# Nanobody designs against a Corynebacterium DUF4143 domain-containing protein

Target sequence: MLGANNQKLKEDLLTTGFLFESAVVHDLRIMVEALGGKIYHYRDSNGHEIDAVLTFPDGRWAAVEIKLGAKAALNAQDSLKKAVAQIKAAQPPAFLAIISGNGPTLTLGENTITFPLSSLGWHGK

Starting nanobody, numbered sequentially rather than by an antibody scheme: QVQLVESGGGLVQTGGSLRLSCAASGRTSSINNMGWFRQAPGKEREFVSSINLNGVLMFYANSVKGRFTISRDNAKNTVYLQMNSLKAEDTAVYYCAADTSEDSLRLEEEDFDYWGQGTQVTVSS

The predicted pose of the binder on its target:
Amino acid sequence: MLGANNQKLKEDLLTTGFLFESAVVHDLRIMVEALGGKIYHYRDSNGHEIDAVLTFPDGRWAAVEIKLGAKAALNAQDSLKKAVAQIKAAQPPAFLAIISGNGPTLTLGENTITFPLSSLGWHGK
Amino acid sequence: QVQLVESGGGLVQTGGSLRLSCAASGRTSSINNMGWFRQAPGKEREFVSSINLNGVLMFYANSVKGRFTISRDNAKNTVYLQMNSLKAEDTAVYYCAADTSEDSLRLEEEDFDYWGQGTQVTVSS
């Protein structure tokens, strides 16, 4: 019975993670579009993926990963940086962010911050 | 409904340069991302480069980074590929491709909706 319960739990967590990502992207799109920007999901043929890439008319851009679990969010920096390295732009990314369900707010170094969704707010200039 | 016409291919020596152009016509307001793929004889078509609608983000296959530069002129509905330091392995038919997705940057062949007929690039020693 433990195996069947573990499989059900894994399926529920994956579904919850997908719904969380969709909710975060929805909120980000509203904010980005209010600033005249565009938001994209990025995926390349080498398996690099970024949940949200934000672009703005002045050439600024940013990359965001979304991880429901706090541990996953704390461990996402390296894969985010590798995916961001695939993108060429005239400006370096303004920031990298990892948004979590309930993780801590921390600077992870090299222009990267993690924070929970509840901390998400409009911080434009 | 969208037509893509490539030009600028030809024969060039190793170390040389070519500039490819792709002019879009028809319902061009539906075009978002544009890019280039290539197919060498006996090989599958592979991603070369792409650029998003506002030109902020550019993407390159590892094999062409530092040698190829993509750019876009939306007033002319045209995308360009400047190819420098050409190598024998760059010999291929180069295809322009267009994607109408508004919120995805996918670099895989099946994600592009419209295709040009291709232009031959041949690099000789």
């Amino acid at each position: 019975m433990l195996g069947a319960n573990n499989q059900k739990l894994k399926e529920d967590l994956l579904t919850t993670g997908f719904l969380f990502e969709s909710a975060v992207v929805h909120d980000l799109r509203i904010m980005v579009e209010a600033l005249g920007g565009k938001i994209y999901h990025y995926r390349d043929s080498n398996g690099h993926e970024i949940d949200a890439v934000l672009t703005f008319p002045d050439g600024r851009w940013a990359a965001v990963e979304i991880k429901l679990g706090a541990k996953a969010a704390l461990n996402a920096q390296d894969s985010l940086k590798k995916a961001v390295a695939q993108i060429k732009a005239a400006q370096p990314p303004a920031f990298l962010a990892i948004i979590s369900g309930n993780g801590p707010t921390l600077t992870l170094g090299e222009n990267t911050i993690t924070f929970p969704l509840s901390s998400l707010g409009w911080h434009g200039k | 409904q969208v037509q893509l016409v490539e030009s600028g291919g030809g024969l060039v020596q190793t170390g040389g340069s070519l500039r490819l152009s792709c002019a879009a016509s028809g319902r061009t307001s539906s075009i978002n991302n544009m890019g280039w793929f290539r197919q060498a004889p006996g090989k599958e078509r592979e991603f070369v480069s792409s650029i998003n609608l506002n030109g902020v983000l550019m993407f390159y296959a590892n094999s062409v980074k530092g040698r190829f530069t993509i750019s876009r002129d939306n007033a002319k509905n045209t995308v360009y590929l400047q190819m420098n330091s050409l190598k024998a392995e760059d010999t291929a038919v180069y295809y322009c491709a267009a994607d109408t997705s508004e919120d995805s940057l996918r670099l895989e062949e099946e994600d592009f909706d419209y295709w040009g007929q291709g232009t031959q690039v041949t690099v000789s020693s």

None of these binders was made or tested, and all structures and binding effects are computed predictions.

## N54Y

In CDR2 of the starting nanobody, the first reference, Asn54 only grazed target Thr55 and Phe56. Changing it to tyrosine was predicted to be harmful. The ring lay against target Lys38, Thr55, Phe56 and Pro57, but binder Asn52 lost its hydrogen bond to target Tyr40, and binder Asp103 its salt bridge to target Arg29. Accommodating the ring may have disturbed these polar contacts.

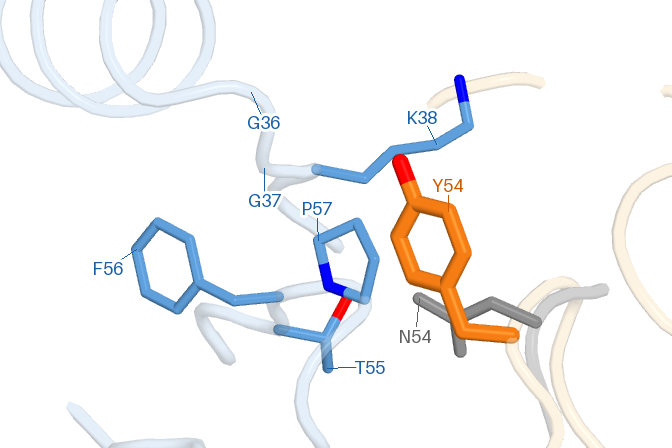
N54Y, with the old side chain in gray, the new one in orange, and target residues including Lys38, Thr55, Phe56 and Pro57 in blue. Here and below, any dashes link polar atoms that lie close in one sampled model; the discussion ignores those that don't recur across predictions.

## V56I, L105E and L107F

Val56 in CDR2 rested on target Gly59 and Trp61. In CDR3, Leu105 and Leu107 covered target Tyr40, Tyr42 and Asp44 and formed backbone hydrogen bonds with that strand. Together, the changes were expected to hurt badly. No reliable binding pose emerged. Placing a charged glutamate against two aromatic rings may have been costly, but no change was isolated.

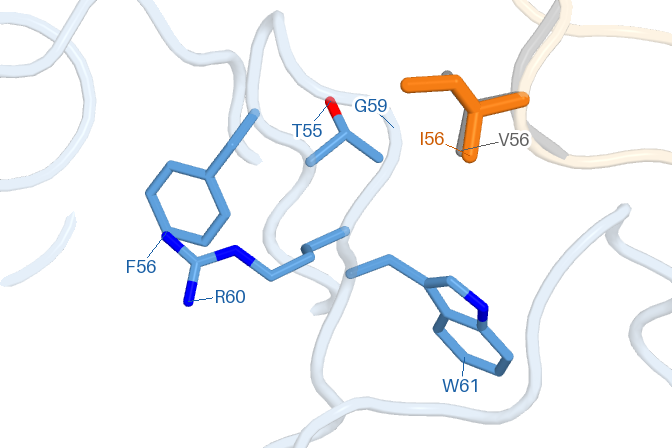
V56I, shown with target Thr55, Gly59 and Trp61.

## L53I

Leu53 in CDR2 made only marginal contact with target Tyr40. Isoleucine was predicted to be harmless but offered no gain, so the reference stayed. It reached target Lys38 while binder Asn52 lost its hydrogen bond to target Tyr40, possibly an even trade.

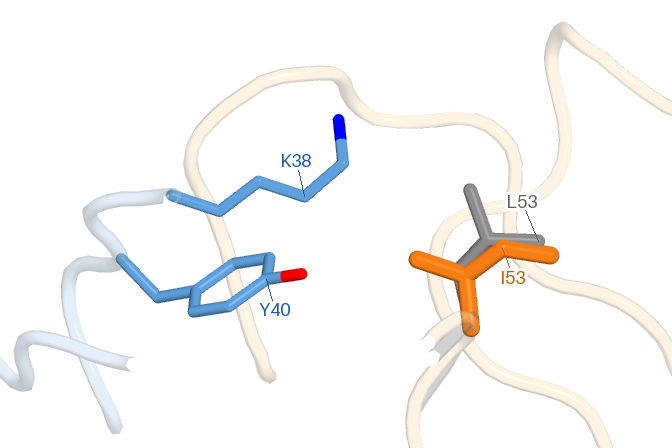
L53I, shown with target Lys38 and Tyr40.

## F59W

Phe59 in CDR2 sat against target Tyr42 and Ile87. Enlarging it to tryptophan was expected to hurt. The indole kept both contacts and hydrogen-bonded to Tyr42, but the bond between binder Asn52 and target Tyr40 disappeared. The larger ring may have fitted only at its neighbors' expense.

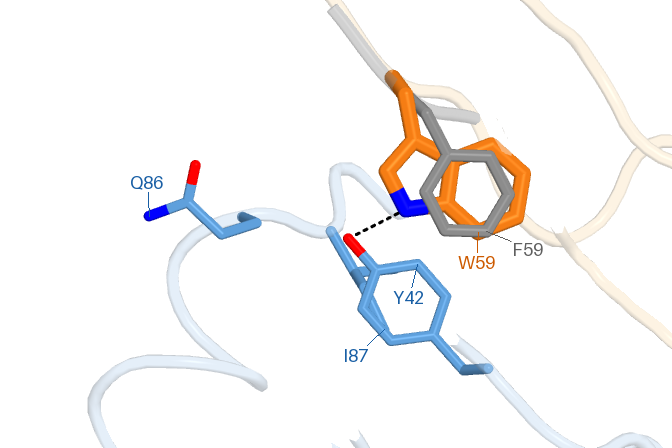
F59W, shown with target Tyr42, Gln86 and Ile87.

## N32R, F59Q and D103I

Asn32 in CDR1 brushed target Lys38 and Tyr40, and binder Phe59 lay on target Tyr42 and Ile87. Asp103 in CDR3 made a salt bridge with target Arg29 and a backbone hydrogen bond with target His41. The combination was predicted to be very harmful, and the nanobody could not be placed with confidence. Removing both an aromatic contact and a charge pair was a plausible cause, although the added arginine could also have contributed.

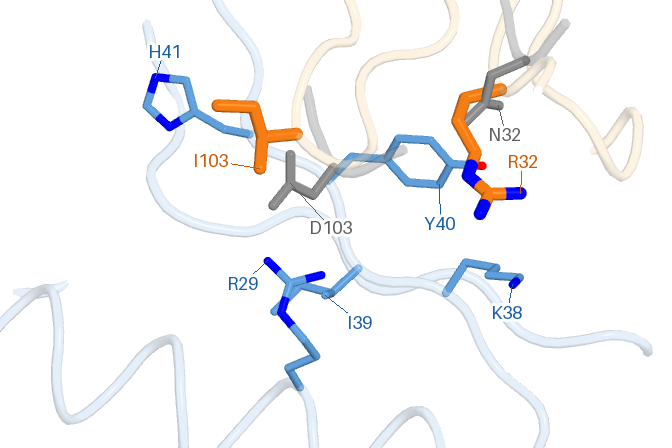
D103I and N32R, shown with target Arg29, Lys38, Tyr40 and His41.

## L105V

Binder Leu105 lay across target Tyr40 and Tyr42, its backbone bonded to target His41 and Arg43. Shortening it to valine was predicted to be harmful. Those contacts survived, and binder Leu57 reached target Val53, but hydrogen bonds were lost from binder Asn52 to target Tyr40 and from the binder's Leu107 backbone to target Arg43. Valine branches close to the backbone and may have seated the loop less well.

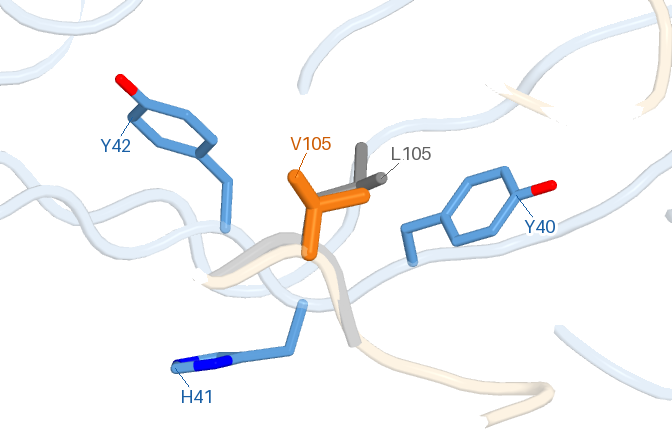
L105V, shown with target Tyr40, His41 and Tyr42.

## L107F

Binder Leu107 touched target Tyr42 and Asp44 and shared a backbone hydrogen bond with target Arg43. On its own, phenylalanine was expected to help, and this design became the reference.

The ring spanned Tyr42, Arg43 and Asp44. Its broad face probably suited this stretch of strand well enough to offset losing the backbone bond, binder Asp103's salt bridge to target Arg29 and binder Glu108's packing against target Ser45. This suggested that the earlier triple change had suffered from V56I, L105E or the combination.

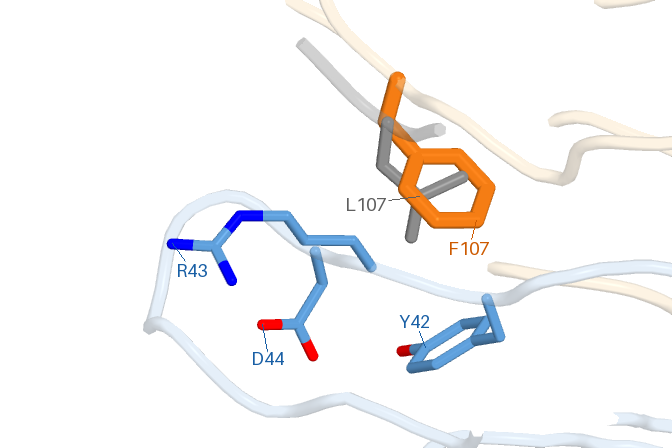
L107F, shown with target Tyr42, Arg43 and Asp44.

## N52D, D103E and S104T

Asn52 in CDR2 hydrogen-bonded to target Tyr40. In CDR3, Asp103 paired with the backbone of target His41, and Ser104 skimmed target Tyr40 and His41. These changes were expected to hurt severely. Asp52 still touched Tyr40 but bonded to target Thr55 instead, while Glu103 and Thr104 kept the old contacts. Binder Phe107 left target Arg43, and binder Leu105 reached target Val53. The redirected hydrogen bond or the added negative charge may have mattered, but the effects could not be separated.

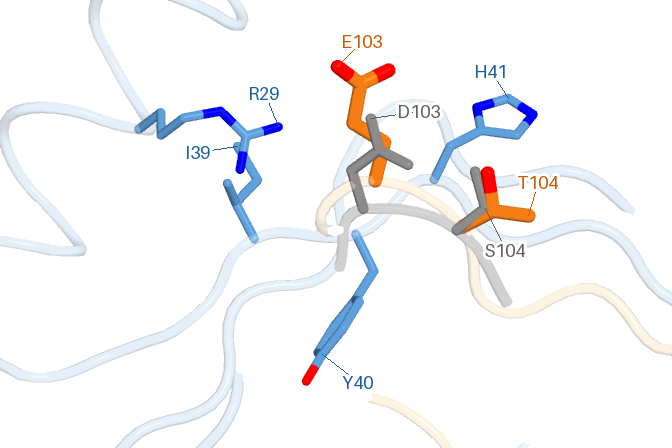
D103E and S104T, shown with target Arg29, Ile39, Tyr40 and His41.

## M58D

Met58 in CDR2 lay along Lys88 and Ala89 in a target loop, with a backbone hydrogen bond to Lys88. Aspartate here was predicted to be harmful. It kept only faint contact with target Ala89 and Ala90, and the pose shifted. Binder Phe47 met target Lys88, while binder Asn54 and Val56 lost contacts with target Thr55. The loop apparently favored a long nonpolar partner over a charge complementary to its lysine.

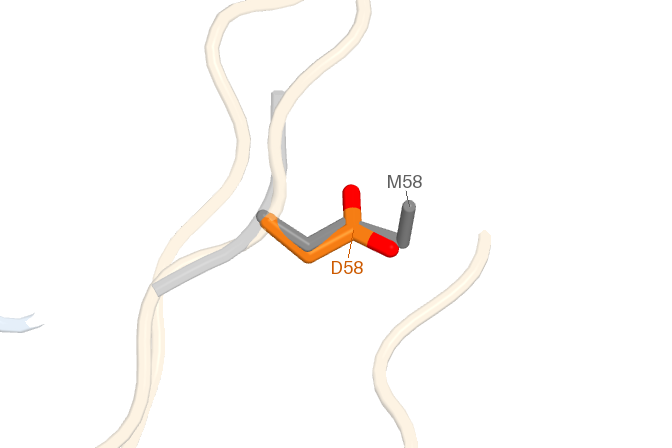
M58D, with the old binder laid onto the new pose and no target residue near enough to draw.

## N32Y, L57Q and F107S

In the reference, binder Asn32 hydrogen-bonded to target Tyr40, Leu57 in CDR2 nestled among target Thr55, Trp61 and Ile87, and binder Phe107 covered target Tyr42 through Asp44. The set was predicted to be highly harmful. The nanobody adopted a different pose, with Gln57 against target Tyr42, Gln86 and Ile87, Ser107 bonded to target Tyr40, and Tyr32 just reaching target Lys88. Making two hydrophobic residues polar may have released the original arrangement.

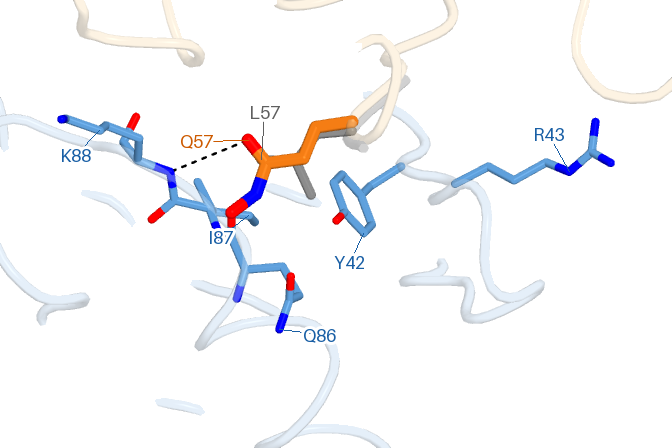
L57Q, with the old binder laid onto the new pose, shown with target Tyr42, Gln86 and Ile87.

## L57I

This change moved the branch point of binder Leu57, which contacted target Thr55, Trp61 and Ile87. It was expected to hurt greatly. Yet Ile57 kept those partners and added target Val53, and packing increased elsewhere. The contacts did not explain the result.

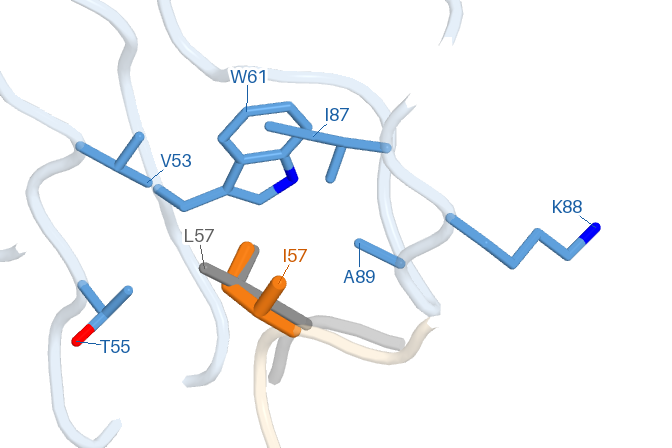
L57I, shown with target Val53, Thr55, Trp61 and Ile87.

## D103G

Binder Asp103 held target His41 through a backbone hydrogen bond. Removing its side chain was predicted to be harmful. That bond remained, but the one from binder Asn52 to target Tyr40 was lost. Glycine may have made CDR3 too flexible.

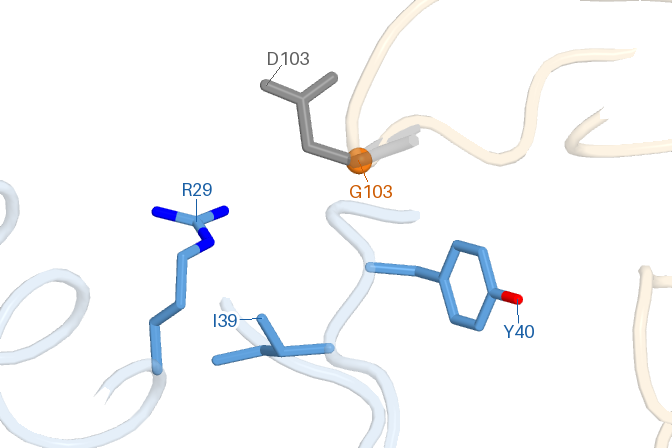
D103G, shown with target Arg29, Ile39 and Tyr40.

## M58L, L105M and F107T

Binder Met58 contacted target Lys88 and Ala89, while binder Leu105 and Phe107 lined the target strand from Tyr40 to Asp44. Replacing all three was expected to hurt badly. No dependable pose was obtained, leaving the cause uncertain, though reshaping several packing residues at once may have removed too much support.

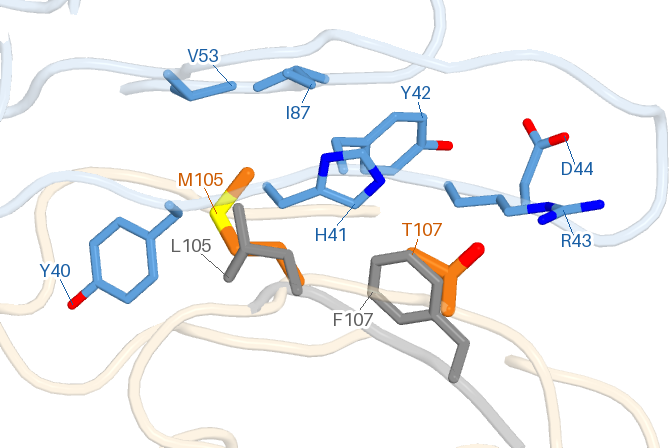
L105M and F107T, shown with target Tyr40 through Asp44, Val53 and Ile87.

## D103Y

Binder Asp103, still engaging target His41 through its backbone alone, was changed to tyrosine. This was predicted to be helpful and was carried forward alongside L107F. Tyr103 kept the backbone bond, leaned on target Arg29 and Ile39, and hydrogen-bonded to target Glu33. Binder Arg106 also gained hydrogen bonds to target His41 and contact with target Arg43. A ring tipped with a hydroxyl probably suited this mixed surface, where a target helix met the strand.

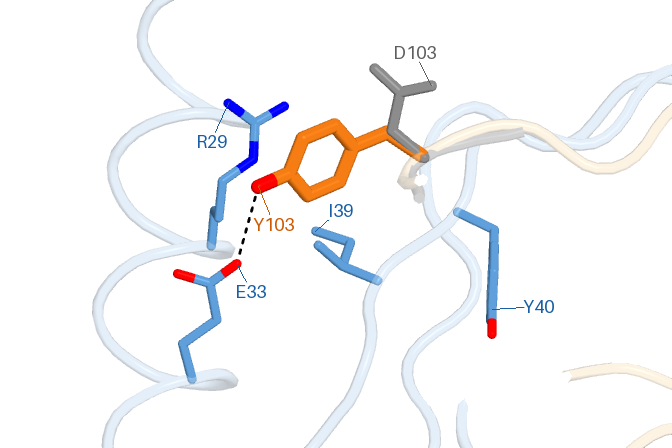
D103Y, shown with target Arg29, Glu33, Ile39 and Tyr40.

## L53K, N54D and S104N

Binder Leu53 lightly touched target Lys38 and Tyr40, binder Asn54 hydrogen-bonded to target Thr55, and binder Ser104 grazed target Tyr40 and His41. Collectively the changes were expected to help, and all three entered the reference. Lys53 settled against Lys38, while Asp54 and Asn104 kept their predecessors' contacts. Replacing a little-used hydrophobic side chain with a polar one may have contributed, but the contacts explained little and no single change could be credited.

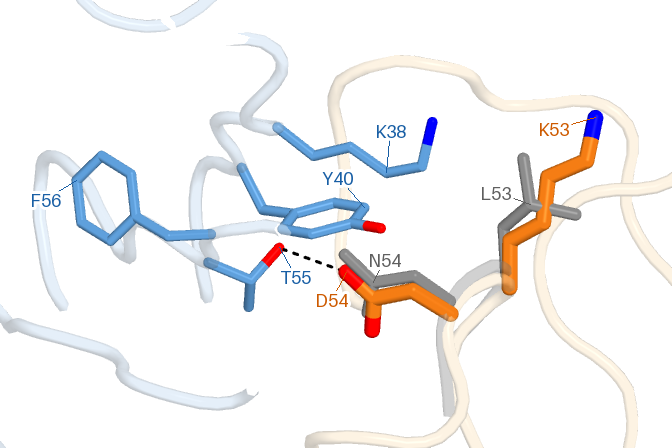
N54D and L53K, shown with target Lys38, Tyr40, Thr55 and Phe56.

## V56M

Binder Val56 fitted against target Thr55, Gly59 and Trp61. Lengthening it to methionine was predicted to be harmful. Met56 exchanged Trp61 for target Arg60. Binder Lys53 and Met58 lost contact with target Lys38 and Ala89, respectively, and binder Leu105 lost its backbone bond to target Arg43. The longer chain probably overshot a site suited to a compact residue.

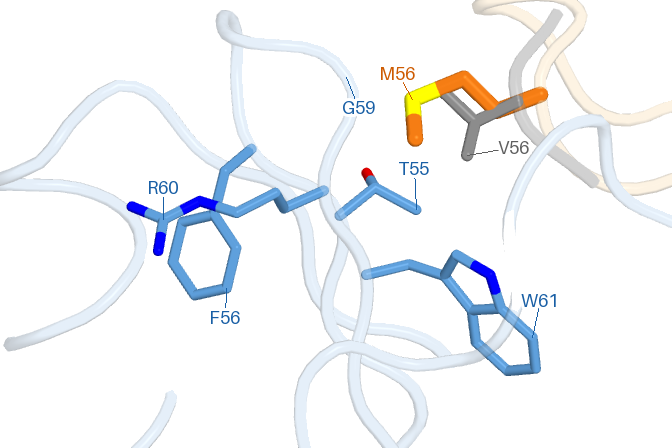
V56M, shown with target Thr55, Gly59, Arg60 and Trp61.

## L53K, N54D, D103Y, S104N and L107F together

The best design carried these five changes, which together were predicted to be very helpful relative to the start, and its interface was modelled with confidence.

Final sequence: QVQLVESGGGLVQTGGSLRLSCAASGRTSSINNMGWFRQAPGKEREFVSSINKDGVLMFYANSVKGRFTISRDNAKNTVYLQMNSLKAEDTAVYYCAADTSEYNLRFEEEDFDYWGQGTQVTVSS

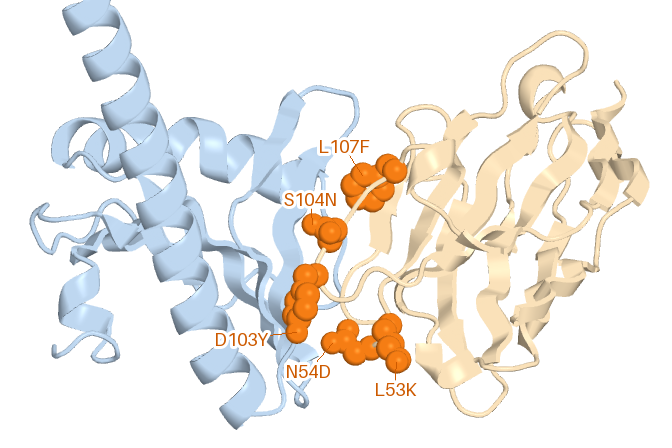
The final complex, with the target in pale blue, the binder in pale orange and the side chains that differ from the start as orange spheres.

The predictions favored a CDR3 whose backbone paired with target His41 and Arg43 and whose side chains covered the surrounding surface. That meant tyrosine at binder position 103 to reach target Arg29, Glu33 and Ile39, leucine at 105 over target Tyr40 and Tyr42, and phenylalanine at 107 across target Tyr42 through Asp44.

In CDR2, they favored hydrophobic residues of particular shapes: compact Val56 and Leu57 at target Trp61, long Met58 along target Lys88 and Ala89, and Phe59 against target Tyr42 and Ile87. Beside these, small polar residues at binder positions 52 and 54 hydrogen-bonded to target Tyr40 and Thr55, while position 53 tolerated variation.

The predictions argued against extra bulk at binder positions 54, 56 and 59, branching near the backbone at 57 and 105, aspartate at 58 and glycine at 103. Every design that made one of the main hydrophobic residues polar was also expected to hurt.